Sequence Changes in a Minibinder Against D-aminopeptidase

The target is D-aminopeptidase, a bacterial enzyme.

Target sequence: MKLFLSVDMEGISGIVDTSYINPSSGVNYQRGRQFMTDDANAVIEAALESGVTEIVVADSHNTMNNILWEKLHPKARLLAGSPRDSSMMQGIDESFDAAMFIGYHTRQGIPGVLSHTMSGVVHNMYINGQVVGEFGFNAAIAGMHNVPVVMVSGDNLIAVEAQELIPGIQTAIVKEAVSRTAAICLSREEATAELKRKTANALRNRNNIQPFRTAVPVELAMEFSHAGQAEMAAIVPGTRYETATNTVYYNAANPQDMYKTMRAMLNLASGAEFF

Starting binder sequence: SDEEEEEREELNEIIEEQIEEMKELLEEFYENFGDDDDDDEFFDADIREALFAFEYLLELYKNEPVDPEKRKLLKRFLSRQLDRFQREKDRLQR

Predicted complex (target, then binder):
């Protein structure tokens, strides 16, 4: 059995604010890297004990260079560094039996710890009319490769978001959101135990979780917070800009096209001038 | 039309030139910082993501009908990004 892990940082055990996830934050960032590696290792260890034989870990946060390579479990292979065409999902294909999303966070509009959707320019993101965050977007990418997403870890609110999109998904809740920058965190030992338990459960029951199916071509819609952002995103050829809603539409033929177009839209929108 | 096609080719050449200038900025950055670069992972990631977006858009525009207003916006955006990255490189070299 071959397992794909996409590991983000915002939803990692013990992390509640940007001081743990930004390289410029110094000591706290180095602690955050260790926390991220510890959560990944808990999942890897439980997966190996459950009969998994191949594990690819994609570092899925910002620079994609956060996990401590020398401390990652020696039976996992790390996909690190950026840029890469499929970003958080780089390396996924039809050869994987399951995916798990570790340290994920809620979409913009749901007030989980460090909630956002890709970047600050996004008000809402939709796939075939369904509002999604990074979880839903990446689940659709996995689904286009026929890979089920069987487990998510993060705060209590990403657990709800994930369960609404993928009924029956295992959720390892490592913290309870108090605000976007505060949470009641499990202890290290409790979080490790919860991650291991939910990993084992997910693998035991993986045949009960279907890939997150989307119709192809996939309609990607990006609703921006400001009209200038939408105008910039609409520079991408093949898009349709709906001015009444600041929303830019694109029909993606395949997962690589979907990811590349989303990234280009975000980069263009980030350069919009505010008045 | 022949005018429309000529304008598309001219704008694409300008965009290609701006992309090459961005690559030169990144190369200059590495010559000065890249060997022991703990300081500037954000700058490297930022410029590489911009380069991805520009190269991807150029590839798409080579195969699309001309839209001179969108191409003018893209050209302006690229110019502003080049200026931003140049200023950031200069700041980091201090």
């Amino acid at each position: 059995m071959k397992l794909f892990l996409s590991v983000d940082m915002e939803g990692i055990s013990g992390i509640v604010d940007t001081s743990y996830i930004n390289p410029s934050s110094g000591v706290n960032y180095q602690r955050g890297r260790q926390f991220m590696t510890d959560d990944a290792n808990a999942v890897i260890e439980a997966a190996l004990e459950s009969g998994v034989t191949e594990i690819v870990v994609a570092d899925s946060h910002n620079t994609m260079n956060n996990i401590l390579w020398e401390k990652l479990h020696p039976k996992a292979r790390l996909l690190a560094g950026s840029p890469r065409d499929s970003s958080m999902m780089q390396g996924i294909d039809e050869s994987f039996d399951a995916a798990m999303f570790i340290g994920y966070h809620t979409r913009q509009g749901i007030p989980g710890v460090l909630s956002h959707t890709m970047s600050g320019v996004v008000h809402n993101m939709y796939i075939n009319g369904q509002v999604v965050g990074e979880f839903g977007f990446n689940a659709a990418i996995a689904g286009m490769h026929n890979v089920p997403v069987v487990m998510v870890s993060g705060d209590n609110l990403i657990a709800v978001e994930a369960q609404e999109l993928i009924p029956g998904i295992q959720t390892a809740i490592v913290k309870e959101a108090v605000s976007r920058t505060a949470a009641i965190c499990l202890s290290r030992e409790e979080a490790t135990a919860e991650l291991k338990r939910k990993t084992a459960n997910a693998l035991r029951n993986r045949n009960n979780i279907q890939p997150f199916r989307t119709a192809v071509p996939v309609e990607l819609a990006m609703e921006f917070s400001h009209a200038g952002q939408a105008e910039m995103a609409a520079i991408v050829p093949g898009t349709r800009y709906e001015t009444a809603t600041n929303t830019v539409y694109y029909n993606a033929a395949n997962p690589q096209d979907m990811y590349k177009t989303m990234r280009a839209m975000l980069n263009l929108a980030s350069g919009a001038e505010f008045f | 039309s022949d005018e429309e096609e000529e304008e598309r080719e001219e704008l694409n050449e300008i965009i290609e030139e701006q992309i090459e200038e961005m690559k030169e900025l990144l190369e200059e950055f590495y010559e000065n910082f890249g060997d022991d670069d703990d300081d500037d992972e954000f700058f490297d990631a930022d410029i590489r993501e911009a380069l991805f977006a520009f190269e991807y858009l150029l590839e798409l525009y080579k195969n699309e009908p001309v839209d001179p207003e969108k191409r003018k916006l893209l050209k302006r955006f690229l110019s502003r990004q080049l200026d931003r990255f140049q200023r950031e490189k200069d700041r980091l070299q201090r």

The structures are models, and each effect comes from comparing the interface scores a structure prediction model gave; nothing here was measured.

1. The first mutant carried F42L, near the start of the binder's helix 2. In the starting design, F42 made only faint contact with the target's P23 and N62. The substitution was computed to be favorable, and the mutant became the best design so far. L42 now sat firmly against P23, and the binder's A45 gained contact with T63, although Y56 lost a hydrogen bond to D257. A compact aliphatic side chain probably suits the small surface of P23 better than a broad aromatic ring.

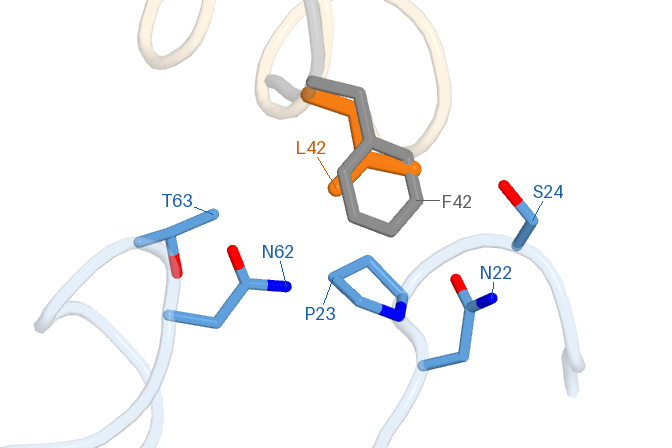
F42L near target residues P23, N62 and T63, with the old side chain in gray, the new one in orange and the target's residues in blue. Each close-up shows one of several predicted models, with close polar atoms joined by dashes; some don't hold up in repeat predictions, and the text doesn't count them.

2. The next mutant combined F52Y in helix 2 with L73F and R76Q in helix 3. F52 lay against the target's K260 and R263, L73 touched E231, and R76 had no steady contact. By the score, the mutant was far inferior to the best design so far and was set aside. Yet Y52 kept its old contacts and added P83 and D85, with a hydrogen bond to D85, while F73 moved to I235. The contacts don't explain the drop, and it can't be assigned to any one substitution.

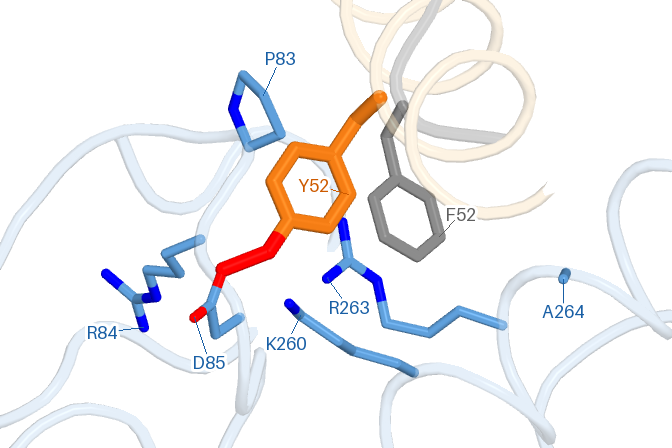
F52Y near target residues D85, K260 and R263.

3. Three substitutions came together here: E49I and L57F in helix 2, and R76L in helix 3. E49 formed a salt bridge with the target's R263, L57 was in contact with V236 and L268, and R76 had no steady contact. The modelled interaction got much weaker, so the best design so far stayed in place. The model did not place the three new side chains reliably, so their contacts can't be read. Isoleucine has no charge to pair with R263, which may be part of the loss.

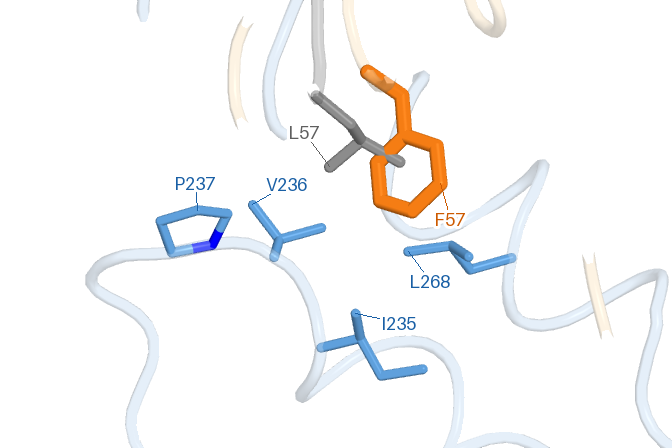
L57F near target residues V236, P237 and L268.

4. L74V changed one residue in helix 3. L74 rested against the target's I235, a contact between two greasy side chains. The mutant scored below the best design so far and was not kept. V74 still touched I235, but the binder's K70 lost its contact with that same residue. Valine is shorter than leucine, so it probably covers this hydrophobic spot less fully.

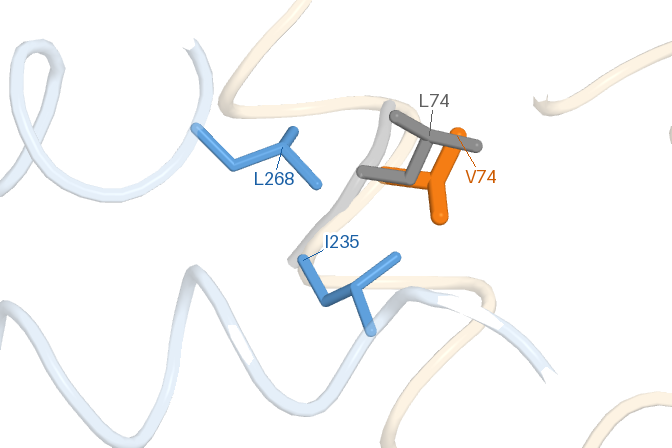
L74V near target residues I235 and L268.

5. F77I, also in helix 3, replaced an aromatic ring with a branched aliphatic side chain. F77 reached three target residues: M232, L268 and G271. The substitution was computed to be unfavorable, and F77 was retained. I77 still met M232 and L268 but no longer G271. The likely reason is size: isoleucine offers less surface than phenylalanine to fill this site.

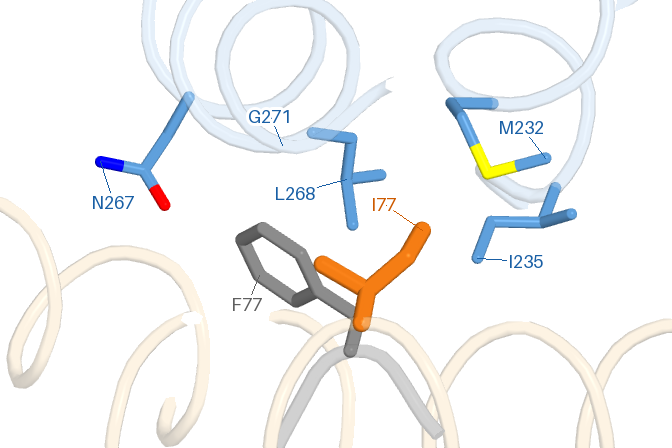
F77I near target residues M232, L268 and G271.

6. D38G lay at the start of helix 2, in a run of aspartates. D38 was in contact with the target's P23. This mutant was superior by the score and became the best design so far, now carrying F42L and D38G. G38 made only slight contact with P23 and S24, so the gain did not come from a larger contact. Removing one negative charge from a crowded acidic stretch may have eased repulsion, though the contacts can't confirm it.

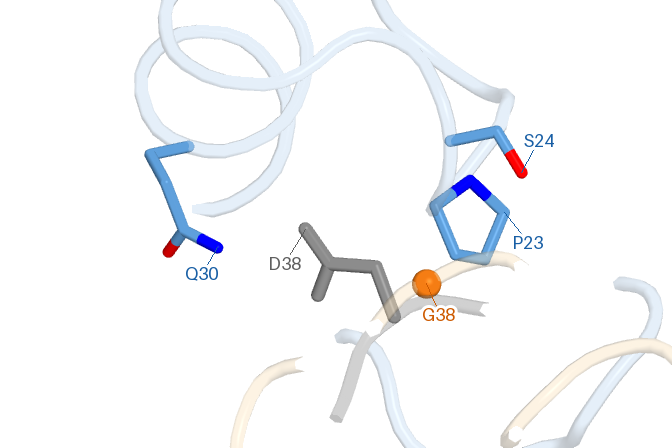
D38G near target residues P23 and S24.

7. R48L replaced a long, charged side chain in helix 2 with an aliphatic one. R48 hydrogen-bonded to the backbone of the target's S82 and lay against P83. The modelled interaction became far weaker, and R48 stayed. L48 kept P83 but lost the hydrogen bond, which a leucine side chain cannot make. In helix 3, R76 and R80 also lost their salt bridges with the target's E273, so the drop may not be purely local.

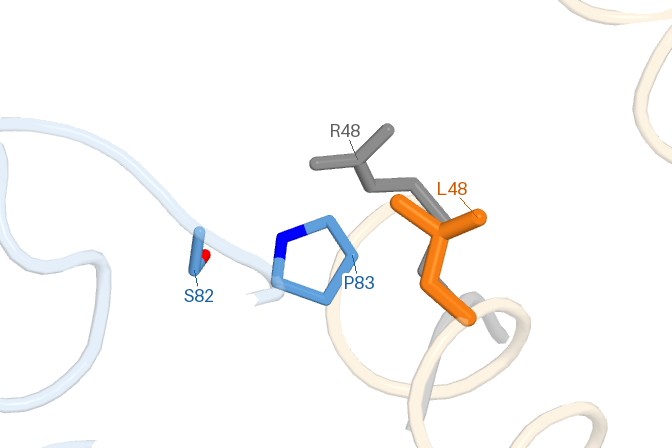
R48L near target residues S82 and P83.

8. This mutant joined E5K in helix 1 with D40Q and Y56I in helix 2. Neither E5 nor D40 had steady contact with the target. Y56 touched K260, T261 and A264 and hydrogen-bonded to T261. The mutant scored below the best design so far and was dropped. K5 and Q40 still had no steady contact, while I56 kept only K260. Isoleucine lacks both the ring and the hydroxyl of tyrosine, a plausible cause, although the three substitutions were not separated.

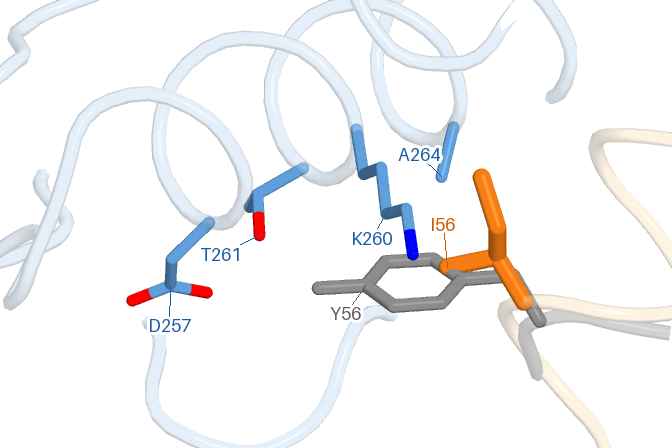
Y56I near target residues K260, T261 and A264.

9. Three helix 2 substitutions were made together: D39E, A50S and A53V. D39 hydrogen-bonded to the target's S24 through both its backbone and its side chain, A50 was only just in reach of N267, and A53 lay against N267. The combination was computed to be favorable and became the best design so far. E39 kept only a slight contact with S24, but S50 formed a hydrogen bond to N267, and V53 touched both A264 and N267. The added polar group and the larger hydrophobic side chain may together outweigh the loss at S24; no substitution can be credited alone.

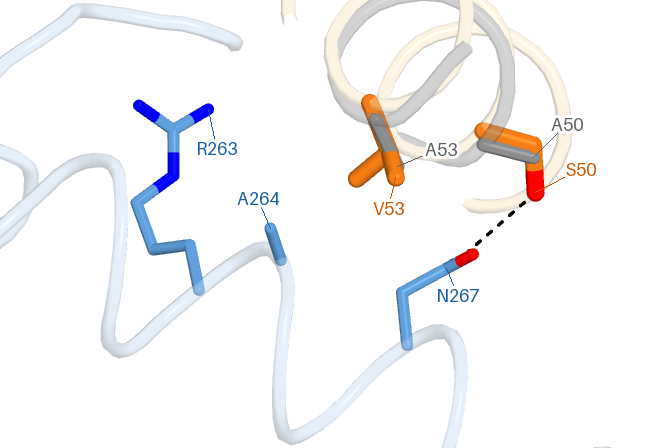
A53V and A50S near target residues A264 and N267.

10. R48Y and Y61V in helix 2 were combined with R80Q in helix 3. R48 hydrogen-bonded to the backbone of S82 and touched P83; Y61 hydrogen-bonded to the backbone of I235 and touched P237; R80 hydrogen-bonded to the backbone of G271 and formed a salt bridge with E273. By the score, the mutant was far inferior, and none of the three was adopted. Y48 kept P83 alone, V61 had little hold on P237, and Q80 only brushed G271. Uncharged glutamine cannot form a salt bridge with E273, but the shares of the three remain unknown.

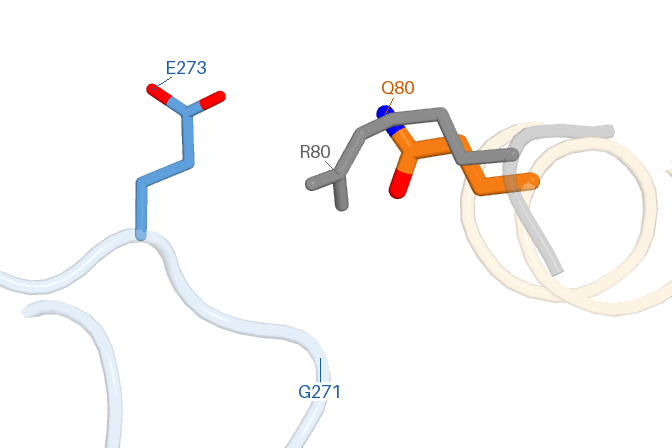
R80Q near target residues G271 and E273.

11. Y61F removed a single hydroxyl group in helix 2. Y61 hydrogen-bonded to the backbone of the target's I235 and lay against P237. The mutant scored level with the best design so far and did not replace it. F61 kept P237 and lost the hydrogen bond, while the binder's F52 gained contacts with P83 and D85. The aromatic ring probably matters more here than the hydroxyl.

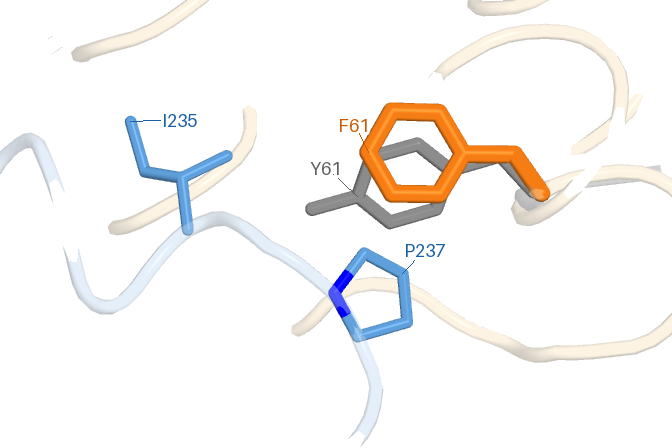
Y61F near target residues I235 and P237.

12. R48H put a smaller ring in place of the arginine in helix 2. R48 still held the backbone of S82 by a hydrogen bond and rested against P83. The computed effect was close to nil, and R48 was kept. H48 touched P83 without the hydrogen bond to S82, so that bond alone does not appear decisive. A polar side chain at this position may be enough.

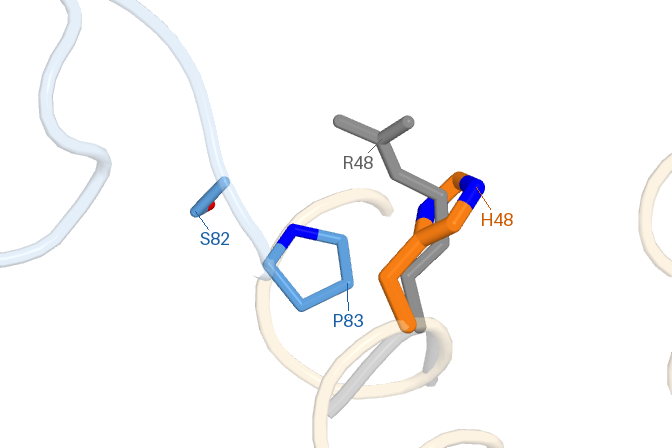
R48H near target residues S82 and P83.

13. L60M and Y61F in helix 2 were paired with L73R in helix 3. L60 touched P237, Y61 touched P237 and hydrogen-bonded to the backbone of I235, and L73 touched E231. The modelled interaction was essentially unchanged, so the best design so far stood. M60 reached V236 as well as P237, F61 kept P237, and R73 hydrogen-bonded to the backbone of E231 and touched I235. Contacts lost elsewhere, including those of L74 with I235 and R76 with E273, may have offset these gains.

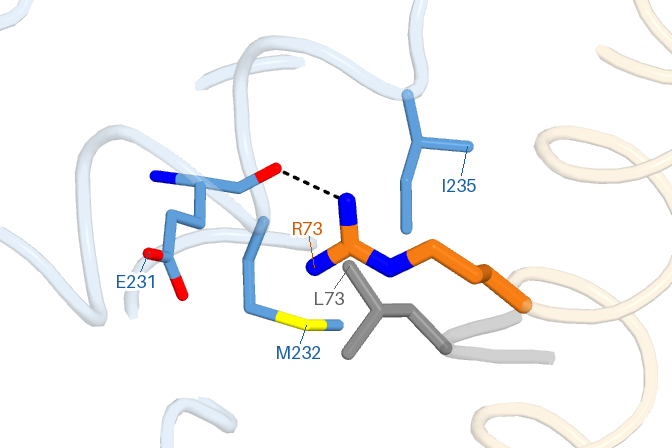
L73R near target residues E231 and I235.

14. E39D, E41V and R48N were all in helix 2. E39 had slight contact with S24, E41 touched T63, and R48 made its hydrogen bond to the backbone of S82 and its contact with P83. The mutant neither gained nor lost meaningfully by the score, and it was not carried forward. D39 hydrogen-bonded to S24, V41 still touched T63, and N48 kept only P83. The gain at S24 may have balanced the loss at S82.

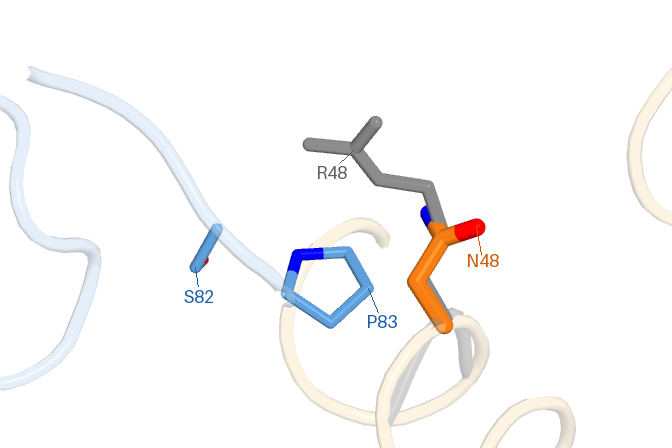
R48N near target residues S82 and P83.

15. R87A lay far along helix 3, where R87 had no steady contact with the target. The substitution was computed to be neutral, and the best design so far was unchanged. A87 had no steady contact either. That fits a position away from the interface, where losing a charge and a long side chain costs little.

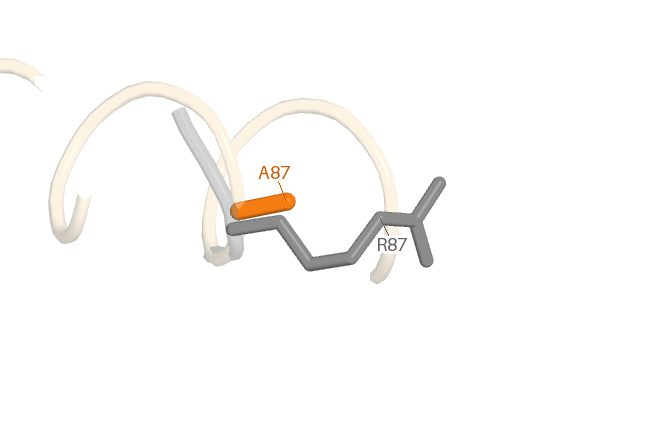
R87A, with no target residue close enough to be drawn.

16. L73T exchanged a greasy side chain in helix 3 for a smaller, polar one. L73 touched the target's E231. The mutant scored about the same as the best design so far and did not displace it. T73 touched M232 and I235 instead, while R76 lost its salt bridge with E273. The position probably lies where neither a hydrophobic nor a polar side chain is strongly preferred.

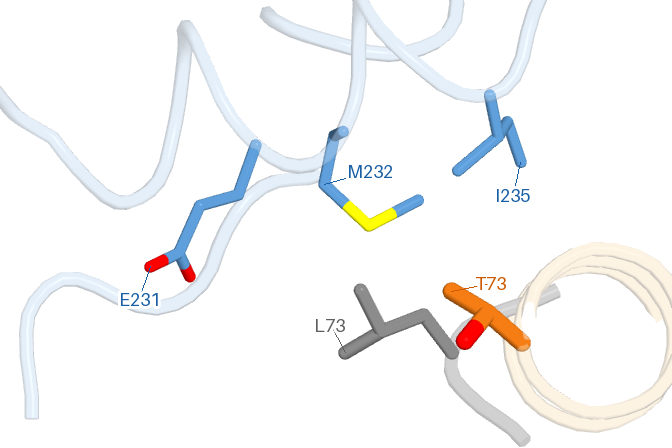
L73T near target residues E231, M232 and I235.

The overall best is therefore the mutant from paragraph 9, which carries D38G, D39E, F42L, A50S and A53V. It scored far above the starting design, and its interface was modelled with confidence.

Final binder sequence: SDEEEEEREELNEIIEEQIEEMKELLEEFYENFGDDDGEDELFDADIRESLFVFEYLLELYKNEPVDPEKRKLLKRFLSRQLDRFQREKDRLQR

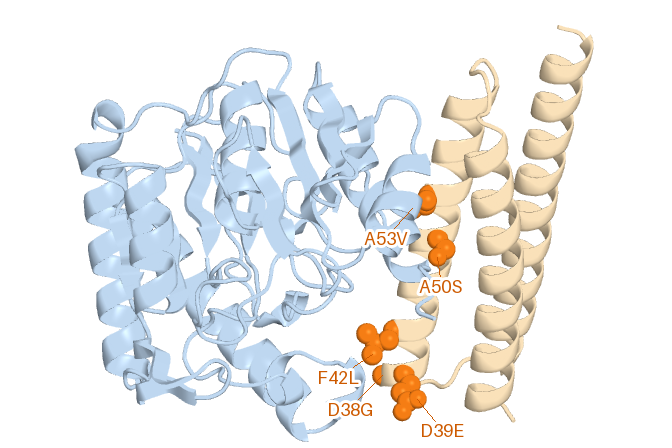
The whole final complex, with the target in pale blue, the binder in pale orange and the side chains that differ from the start as orange spheres.

What the predictions favor for this target is a greasy center with polar and charged edges, carried by the binder's helices 2 and 3. In the center, L57, L74 and F77 meet I235, V236, L268 and their neighbors. Keep leucine at 74 and phenylalanine at 77, since trimming either one alone was unfavorable. Position 42 favors leucine against P23, and position 61 favors an aromatic ring against P237, with or without the hydroxyl.

At the edges, keep E49 opposite R263 and R76 and R80 opposite E273, although the evidence for these charges comes from combined substitutions or indirect losses. Position 48 tolerated histidine, and asparagine within a combination, but leucine was strongly unfavorable. Y56 also seems worth keeping, with the same doubt about combined changes. Serine at 50 and valine at 53 are favored as part of a set, and glycine at 38 is favored on its own. Position 73 is permissive: threonine alone was neutral, as was arginine in a combination. Above all, avoid shrinking the central hydrophobic side chains, and don't count on a new contact to improve the score.